Designing a nanobody against a DUF4440 protein

A site that mixes aromatic rings, exposed backbone and a positive charge poses a problem of compatibility: a binder must cover the nonpolar surface without leaving nearby polar groups short of partners. The site considered here belonged to a DUF4440 domain-containing protein from Acidobacteriota, and the sequence may represent just one domain. All structures and effects on binding came from a model's assessment of the interface, and none was measured.

Target sequence: MFAQATDSSSEAELRAAMAERMKANVEGDTEKIASSLADEYLQTDIYGYVQDKTAWLNEYFKPPAELIKAGKFRWETFDEKDVRIRAHGDSAVVIGTLDAKGTGARPDRARHTWVADPSASFSGTLRFTRVYIKRNGKWLLAALHNAVPLPPTAAAK

Starting nanobody: QVQLQESGGGLVQAGGSLRLSCAASGRTDSIKAVGWFRQAPGKEREFVAAILTLNGAANYADSVKGRFTISRDNAKNTVYLQMNSLKPEDTAVYYCAADLGWGFTIEYDYWGQGTQVTVSS

The predicted pose of the binder on its target:
Amino acid sequence: MFAQATDSSSEAELRAAMAERMKANVEGDTEKIASSLADEYLQTDIYGYVQDKTAWLNEYFKPPAELIKAGKFRWETFDEKDVRIRAHGDSAVVIGTLDAKGTGARPDRARHTWVADPSASFSGTLRFTRVYIKRNGKWLLAALHNAVPLPPTAAAK
Amino acid sequence: QVQLQESGGGLVQAGGSLRLSCAASGRTDSIKAVGWFRQAPGKEREFVAAILTLNGAANYADSVKGRFTISRDNAKNTVYLQMNSLKPEDTAVYYCAADLGWGFTIEYDYWGQGTQVTVSS
């Protein structure tokens, strides 16, 4: 067990890495997002299923990113809030809430992709736990666990 | 494609119990979560309870916590809502809904037709 408080220089570096990843998300910058992930990256989704780096990039990140680059989707809000950082050596746990809203496209959940729809908007809120590791002076995201804040919203109309 | 059919609704005295069933058919192996919702006349549809397929984790609205229990029979593709200590405020049409899920949010893609629950004082 470690009783030591979070290193303030590591916290500043982590917040900078998070800001850089947020910008890359908003811009749909696949290369920057991919370079921000450790090769062994694993994500647990809100249903409890696990994706590796390749699966996450191809199924979750790239579909909306391609629509952003085509000018067919835009994140209006992509905010990470209530962020708490606990760094220890070359590792860190980051907990926060992602609040996102975008326009011009919507998820097509049956086909595991996104479709352009000029009248559509998407909004969602996730609670996240992220594990970062520092390699060669760079903080890489190695693991992510997503949860949905309660109560769940009703989706169908 | 998934079809959902609720059953088990009816008239019950306050303090009584009912068990609702949500039977799923079609592409049932694609279901990642099942939720129960209810709608009383003149009110918006509200969340009651949900259960995840993979690990059975369950969530409840505060108004029903401790009184209602959601469960799943893996072999029968059926989700149950055990409703104990029923109150007149529980009177509503109850809907089950299935999330075939992929994405950042739990959203319900398919809905049943509803079953009426009436709790008399």

Residues were numbered sequentially along each chain, without an antibody numbering scheme. At the start, the binder's Lys32 in CDR1 and Leu52 and Leu54 in CDR2 lay against the target's Tyr47, Gly48 and Tyr49. In CDR3, Asp99 and Asp109 formed salt bridges with the target's Arg109, while Trp102, Phe104 and Ile106 supplied nonpolar contacts. Each candidate was made from the best design so far, called the working design, and compared with it. All mutations were in the binder.

The first candidate combined Asn59→Asp in CDR2 with Thr105→Leu in CDR3 and was predicted to be neutral. Asp59 kept the contact with the target's Leu150 and added Pro151. Leu105 preserved the backbone hydrogen bonds to the target's Tyr47 and Arg109, which need no particular side chain, and reached Gly124. The extra contacts brought no net gain, and neither mutation was kept.

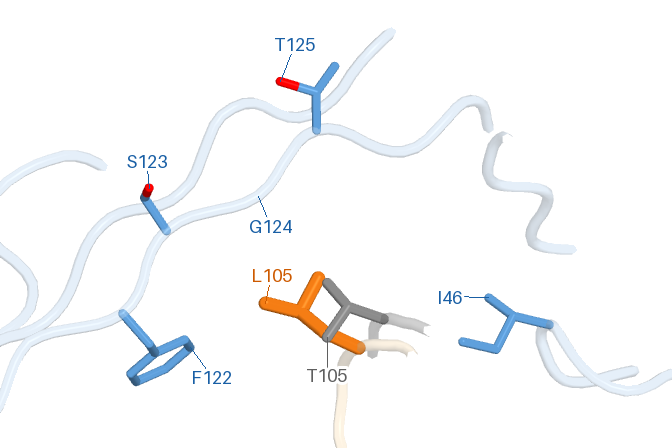
Thr105→Leu is shown near the target's Ile46 and Phe122 to Thr125, with the old side chain gray, the new one orange and target residues blue. Throughout, dashed lines are the polar contacts of just the one model drawn; some don't hold up in repeat predictions, and the text doesn't count them.

With Leu52→Phe in CDR2 and Tyr108→Asp in CDR3, computed binding went down sharply. Leu52 had rested on the target's Tyr47, while Tyr108 had only grazed Ala155. The model could not place this candidate reliably, so its new contacts were unknown. Crowding at Tyr47 and the exchange of a ring for a charge were both possible causes.

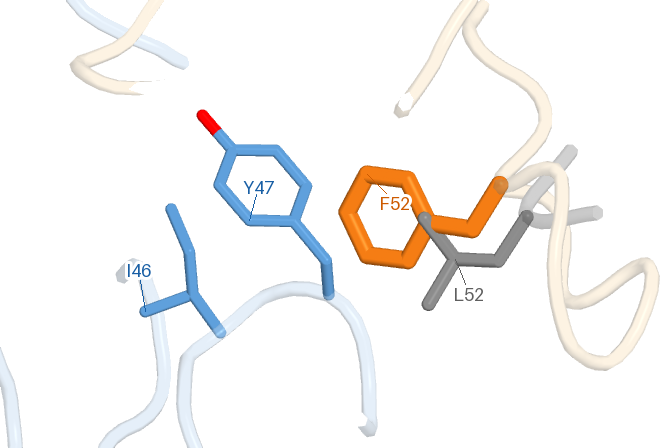
Leu52→Phe is shown with the target's Ile46 and Tyr47.

Leu52→Val together with Gly103→Leu in CDR3 also ranked far worse and gave no dependable pose. Valine shortened the side chain that had met the target's Tyr47, and leucine added bulk where glycine had brushed Ile46 and Tyr60. Leucine may have been the best fit at position 52, but neither replacement was tested alone.

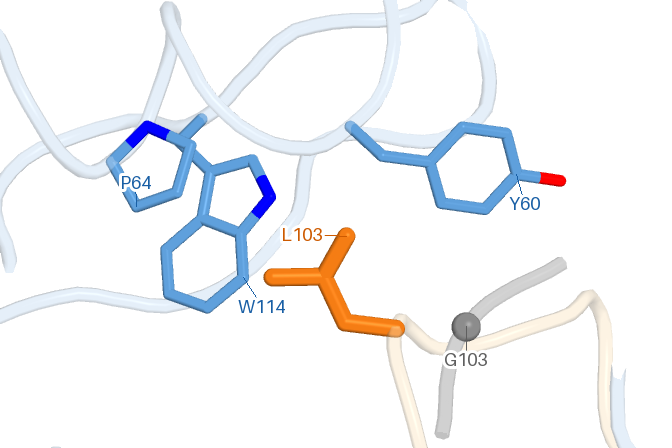
Gly103→Leu is shown with the target's Tyr60, Pro64 and Trp114.

A candidate carrying Asn59→Arg and, in CDR3, Gly101→Gln was much less likely to bind, by the model. Asn59 had contacted the target's Leu150, and Gly101 had lain just within reach of Tyr47, Arg109 and His112. No trustworthy complex emerged. A glycine with few contacts can still matter, because it fits tight spaces and allows backbone angles that other residues resist.

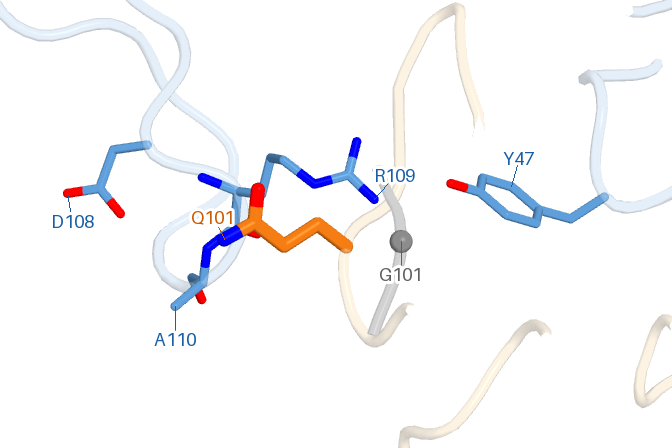
Gly101→Gln, laid onto the earlier design's pose, is shown with the target's Tyr47, Asp108, Arg109 and Ala110.

The CDR3 pair Asp99→Glu and Trp102→Leu was predicted to be strongly deleterious. Asp99 had packed against and hydrogen-bonded to the target's Tyr47 while pairing with Arg109. Trp102 had touched the target's Tyr60, Pro107, His112, Thr113 and Trp114, and its backbone had bonded to Arg109. Glutamate kept the charge but might have held it too far out. With the pose unresolved, that effect could not be separated from the change at position 102.

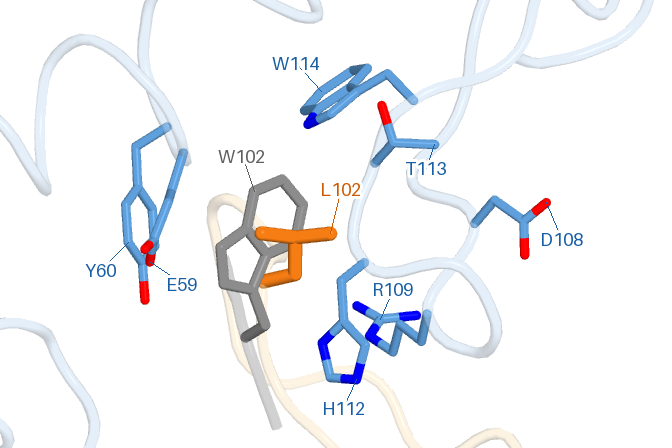
Trp102→Leu is shown among the target's Glu59, Tyr60, Arg109, His112 and Trp114.

Asn59→Tyr with Gly101→Lys ranked far lower, again without a credible pose. Tyrosine put a large ring where asparagine had met the target's Leu150, and lysine brought both bulk and positive charge close to Arg109. Repulsion was plausible, but the candidate with uncharged glutamine at 101 had also fared badly, so crowding offered a more general explanation.

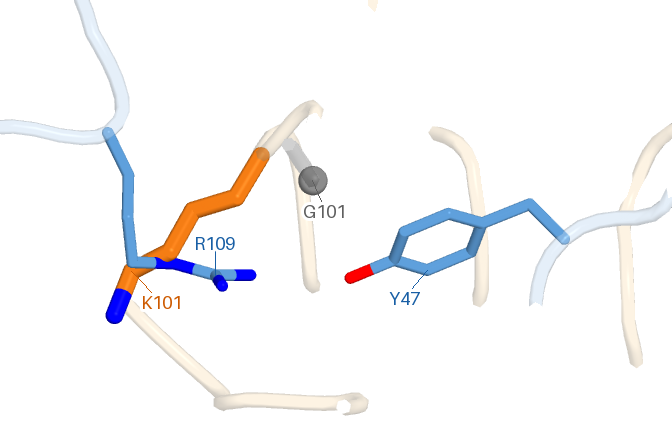
Gly101→Lys, laid onto the earlier design's pose, is shown with the target's Tyr47 and Arg109.

When Trp102→Arg was paired with Ile106→Lys in CDR3, computed binding fell steeply and the model found no convincing arrangement. Ile106 had nestled against the target's Ile46, Tyr47 and Val148, a nonpolar patch where a lysine charge would be costly to bury. Arginine at 102 added another positive charge near the target's Arg109. Either could have disturbed the interface.

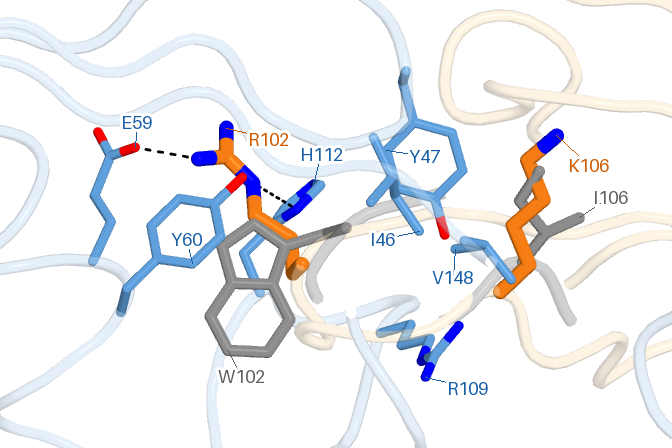
Trp102→Arg and Ile106→Lys are shown with the target's Ile46, Tyr47, Tyr60, Arg109, His112 and Val148.

Arg27→Ala in CDR1 with Leu54→Gly in CDR2 ranked better. Position 27 had no persistent target contact before or after. Leu54 had lain on the target's Gly48 and Tyr49, whereas Gly54 made a backbone-to-backbone hydrogen bond with Tyr47. Nearby, the binder's Ala33 gained contact with Tyr47, Thr53 hydrogen-bonded to Tyr49, and Asn55 settled on Gly48. Trp102 and Glu107 lost their backbone bonds to the target's Arg109, and Trp102 left Thr113.

Removing the leucine seemed to let CDR2 approach more closely, although the two mutations were not tested separately. Both were carried into the new working design.

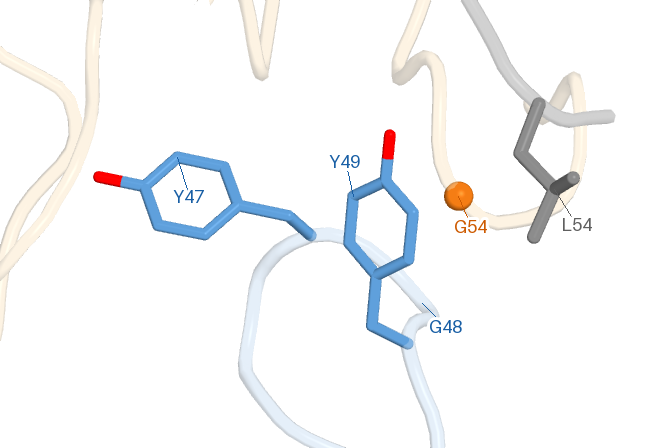
Leu54→Gly is shown with the target's Tyr47, Gly48 and Tyr49.

The next candidate, Thr105→Ile with Ile106→Phe, was predicted to be deleterious. Ile105 touched the target's Gly124 just as threonine now did. Phe106 retained isoleucine's contacts with Tyr47 and Val148 and added Ile46 and Pro151. These contacts did not explain the decline, a reminder that touching more residues need not mean fitting better.

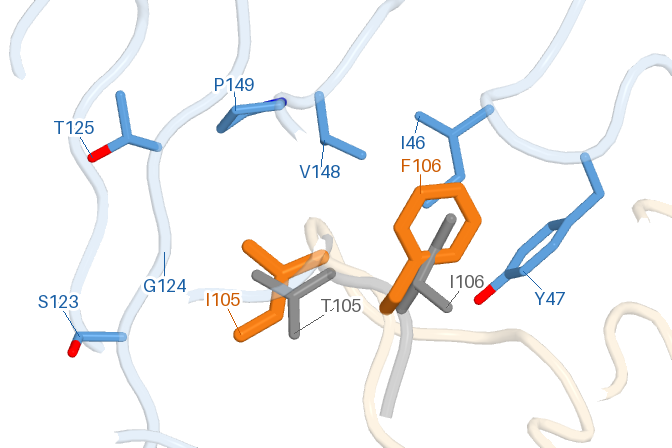
Thr105→Ile and Ile106→Phe are shown with the target's Ile46, Tyr47, Gly124 and Val148.

Ile31→Leu in CDR1 with Tyr108→Leu was far less likely to bind, by the model, and could not be positioned with confidence. Ile31 had made only glancing contact with the target's Tyr49, while Tyr108 in this working design rested on Pro152. Aromatic rings pack well against proline, which might explain why both candidates lacking this tyrosine suffered, though each carried a second mutation.

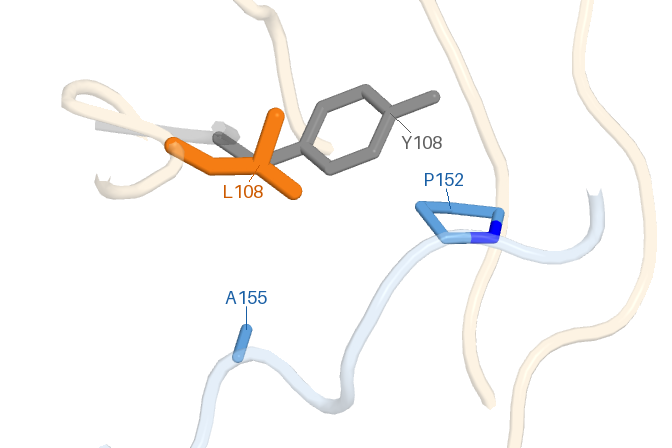
Tyr108→Leu, laid onto the earlier design's pose, is shown with the target's Pro152 and Ala155.

Gly101→Leu, on its own, ranked worse. The glycine backbone had been hydrogen-bonded to the target's Arg109, and the leucine backbone bonded to Tyr47 instead. Further along the loop, Trp102 lost the target's His112 and Phe104 lost Phe122. A side chain here apparently displaced part of CDR3, consistent with the earlier glutamine and lysine candidates.

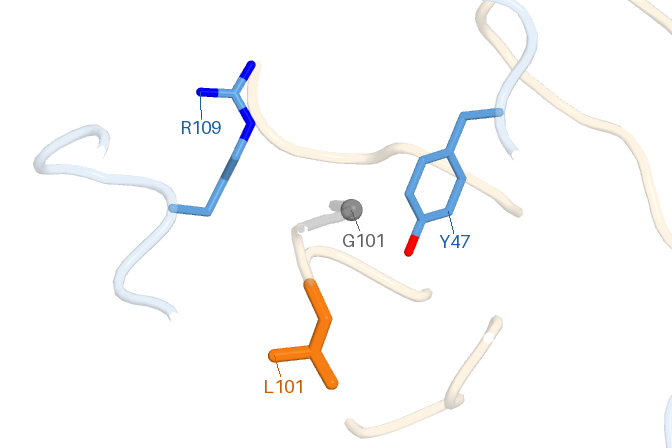
Gly101→Leu is shown with the target's Tyr47 and Arg109.

Computed binding went up with Ala57→Arg in CDR2 and Thr105→Phe. Alanine had made no lasting contact, whereas Arg57 lay against the target's Leu150. Threonine had touched only Gly124, but Phe105 spread across the strand from Phe122 to Leu126. The pose shifted: Trp102 gained a backbone hydrogen bond to the target's Trp114 and left Pro107, while Phe104 gained Trp114 and left the target's Ala100 and Gly124.

A glycine in a strand leaves an open surface, which a flat ring may cover better than the leucine or isoleucine tried earlier. The gain nevertheless belonged to the pair, and both mutations entered the working design.

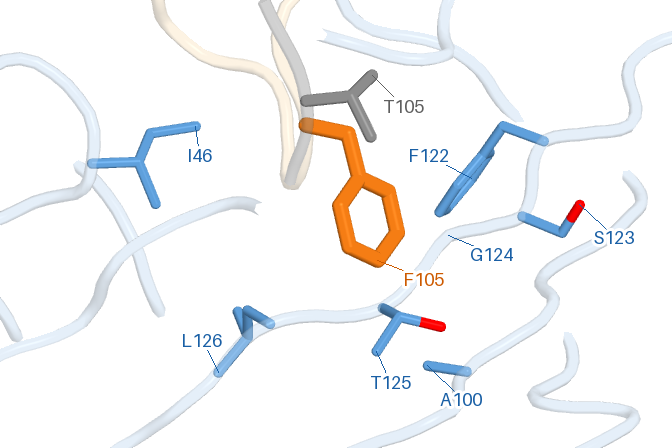
Thr105→Phe is shown with the target's Ile46, Ala100 and Phe122 to Leu126.

Ile31→Asp combined with Gly101→Phe ranked far lower. Position 31 lost its faint contact with the target's Tyr49. Phe101 packed against Arg109 and His112, but its backbone bond switched from Arg109 to Tyr47, as leucine's had. Trp102 lost its bond to the target's Trp114, and Ile106 came away from Tyr47. New contacts elsewhere, including those of Ala50 and Tyr108 with the target's Leu150, evidently did not compensate. The pattern again suggested a displaced loop, though the aspartate may have contributed.

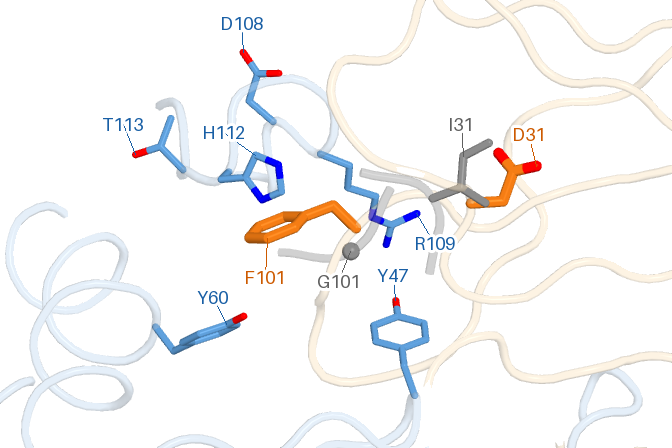
Gly101→Phe and Ile31→Asp are shown with the target's Tyr47, Tyr60, Arg109 and His112.

The single mutation Asp99→Met was predicted to be highly deleterious. Methionine still packed against the target's Tyr47 but could supply neither aspartate's hydrogen bond to it nor the salt bridge with Arg109. The backbone bonds from Gly101 to Arg109 and from Trp102 to Trp114 also disappeared, and Trp102 moved to Tyr47, Pro107 and Arg109. The carboxylate thus appeared to organize the loop as well as pair with the target.

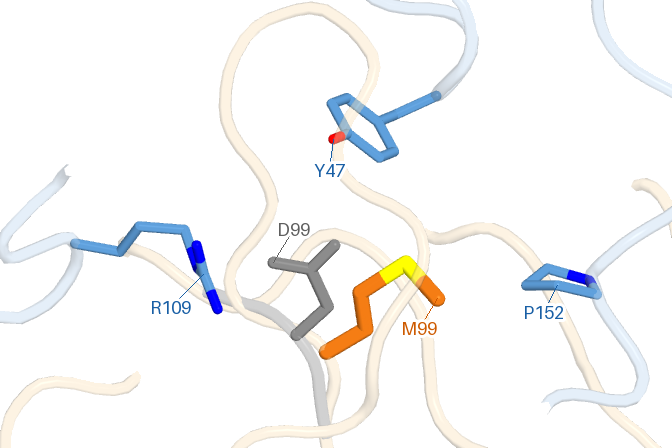
Asp99→Met is shown with the target's Tyr47, Arg109 and Pro152.

Gly103→Tyr made the design less likely to bind, by the model. Glycine had only skimmed the target's Pro107, Arg109 and Trp114, whereas tyrosine packed on Tyr60 and Pro107. Its neighbors found new contacts too, but the same two backbone bonds, from Gly101 and Trp102, were lost, and Phe104 left the target's Trp75. As may have happened with leucine here, added bulk seemed to cost the loop its fit.

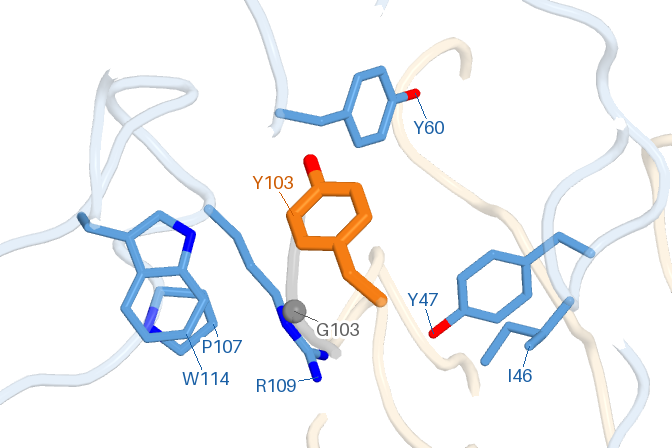
Gly103→Tyr is shown with the target's Tyr60, Pro107, Arg109 and Trp114.

Gly54→Leu with Asp99→Lys ranked far worse and yielded no reliable pose. Leucine returned to the spot where glycine had bonded to the backbone of the target's Tyr47, and lysine put a positive charge in place of Arg109's negative partner. The charge reversal was a likely cause, since the starting design had been able to dock with leucine at 54.

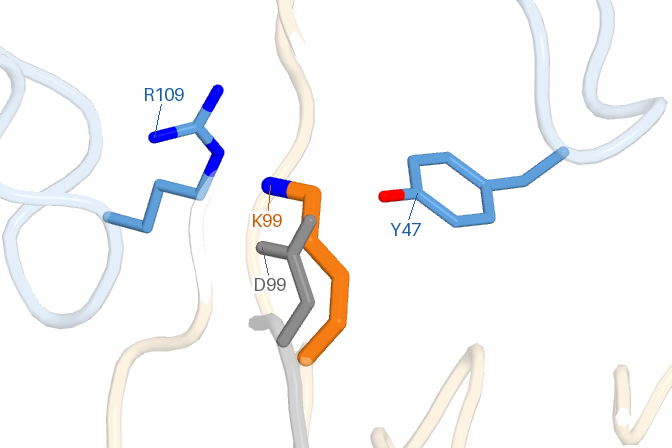
Asp99→Lys is shown with the target's Tyr47 and Arg109.

With Asp99→Leu alone, computed binding dropped heavily, and the placement of the nanobody became uncertain. Leucine resembles aspartate in branching but cannot form its hydrogen bond to the target's Tyr47 or its salt bridge to Arg109. Together with the methionine result, this suggested that filling the space was not enough.

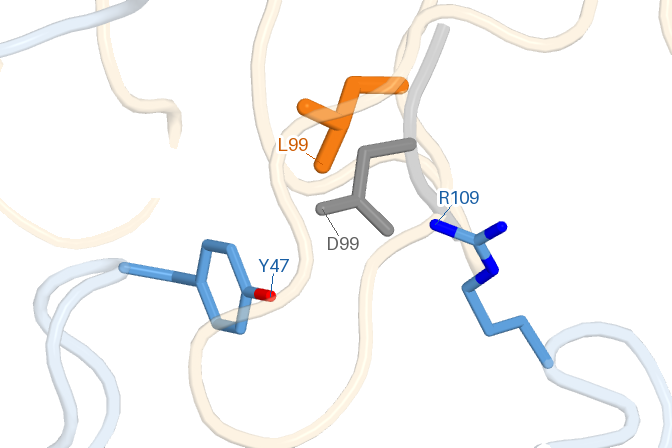
Asp99→Leu is shown with the target's Tyr47 and Arg109.

Trp102→Gly was predicted to be beneficial and was kept. Tryptophan's packing against the target's Glu59, Tyr60 and His112 vanished, but the backbone hydrogen bond to Trp114 survived. Tyr108 regained the target's Pro152, while Arg57 lost its packing on Leu150. In this pose the backbone may have mattered more than the ring, with glycine easing the turn. The earlier leucine and arginine candidates did not contradict this, since they lacked glycine's flexibility, carried other mutations and came before the pose shifted.

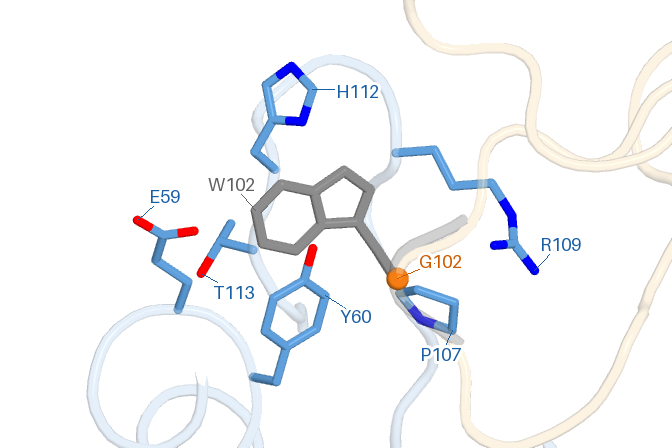
Trp102→Gly is shown with the target's Glu59, Tyr60, Pro107, Arg109 and His112.

That candidate was the best overall. It carried Arg27→Ala, Leu54→Gly, Ala57→Arg, Trp102→Gly and Thr105→Phe, ranked far above the start, and had a confidently predicted interface.

Final nanobody: QVQLQESGGGLVQAGGSLRLSCAASGATDSIKAVGWFRQAPGKEREFVAAILTGNGRANYADSVKGRFTISRDNAKNTVYLQMNSLKPEDTAVYYCAADLGGGFFIEYDYWGQGTQVTVSS

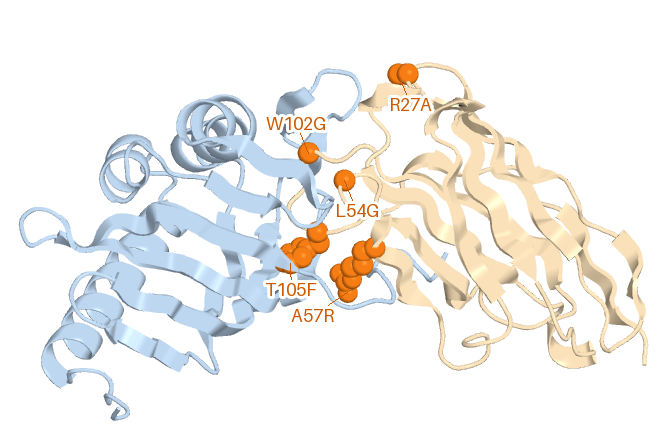
The whole final complex is shown with the target pale blue, the binder pale orange and side chains that differ from the start as orange spheres.

For this target, the predictions favored a binder built around the target's Tyr47 and Arg109. The clearest requirement was aspartate at binder position 99, which engaged both, with the binder's Asp109 providing a second salt bridge. Glycines at 101, 102 and 103 suited the CDR3 turn, where the first two offered backbone bonds to the target's Arg109 and Trp114. Glycine at 54, beside Leu52 and Thr53, accompanied a close fit to the target's Tyr47 to Tyr49.

Larger side chains were favored on either side of that polar center: Phe104 against the target's Trp75 and Phe122, Phe105 across the strand around Gly124, Ile106 against Ile46, Tyr47 and Val148, and Tyr108 on Pro152. The binder's Arg57 reached the backbone of Val148, and its framework Phe47 covered the target's Leu150 to Pro152. The predictions argued against replacing Asp99 or adding side chains at 101 and 103 and, less directly, against new positive charge in CDR3. Above all, they disfavored extra packing gained at the expense of the loop's backbone hydrogen bonds.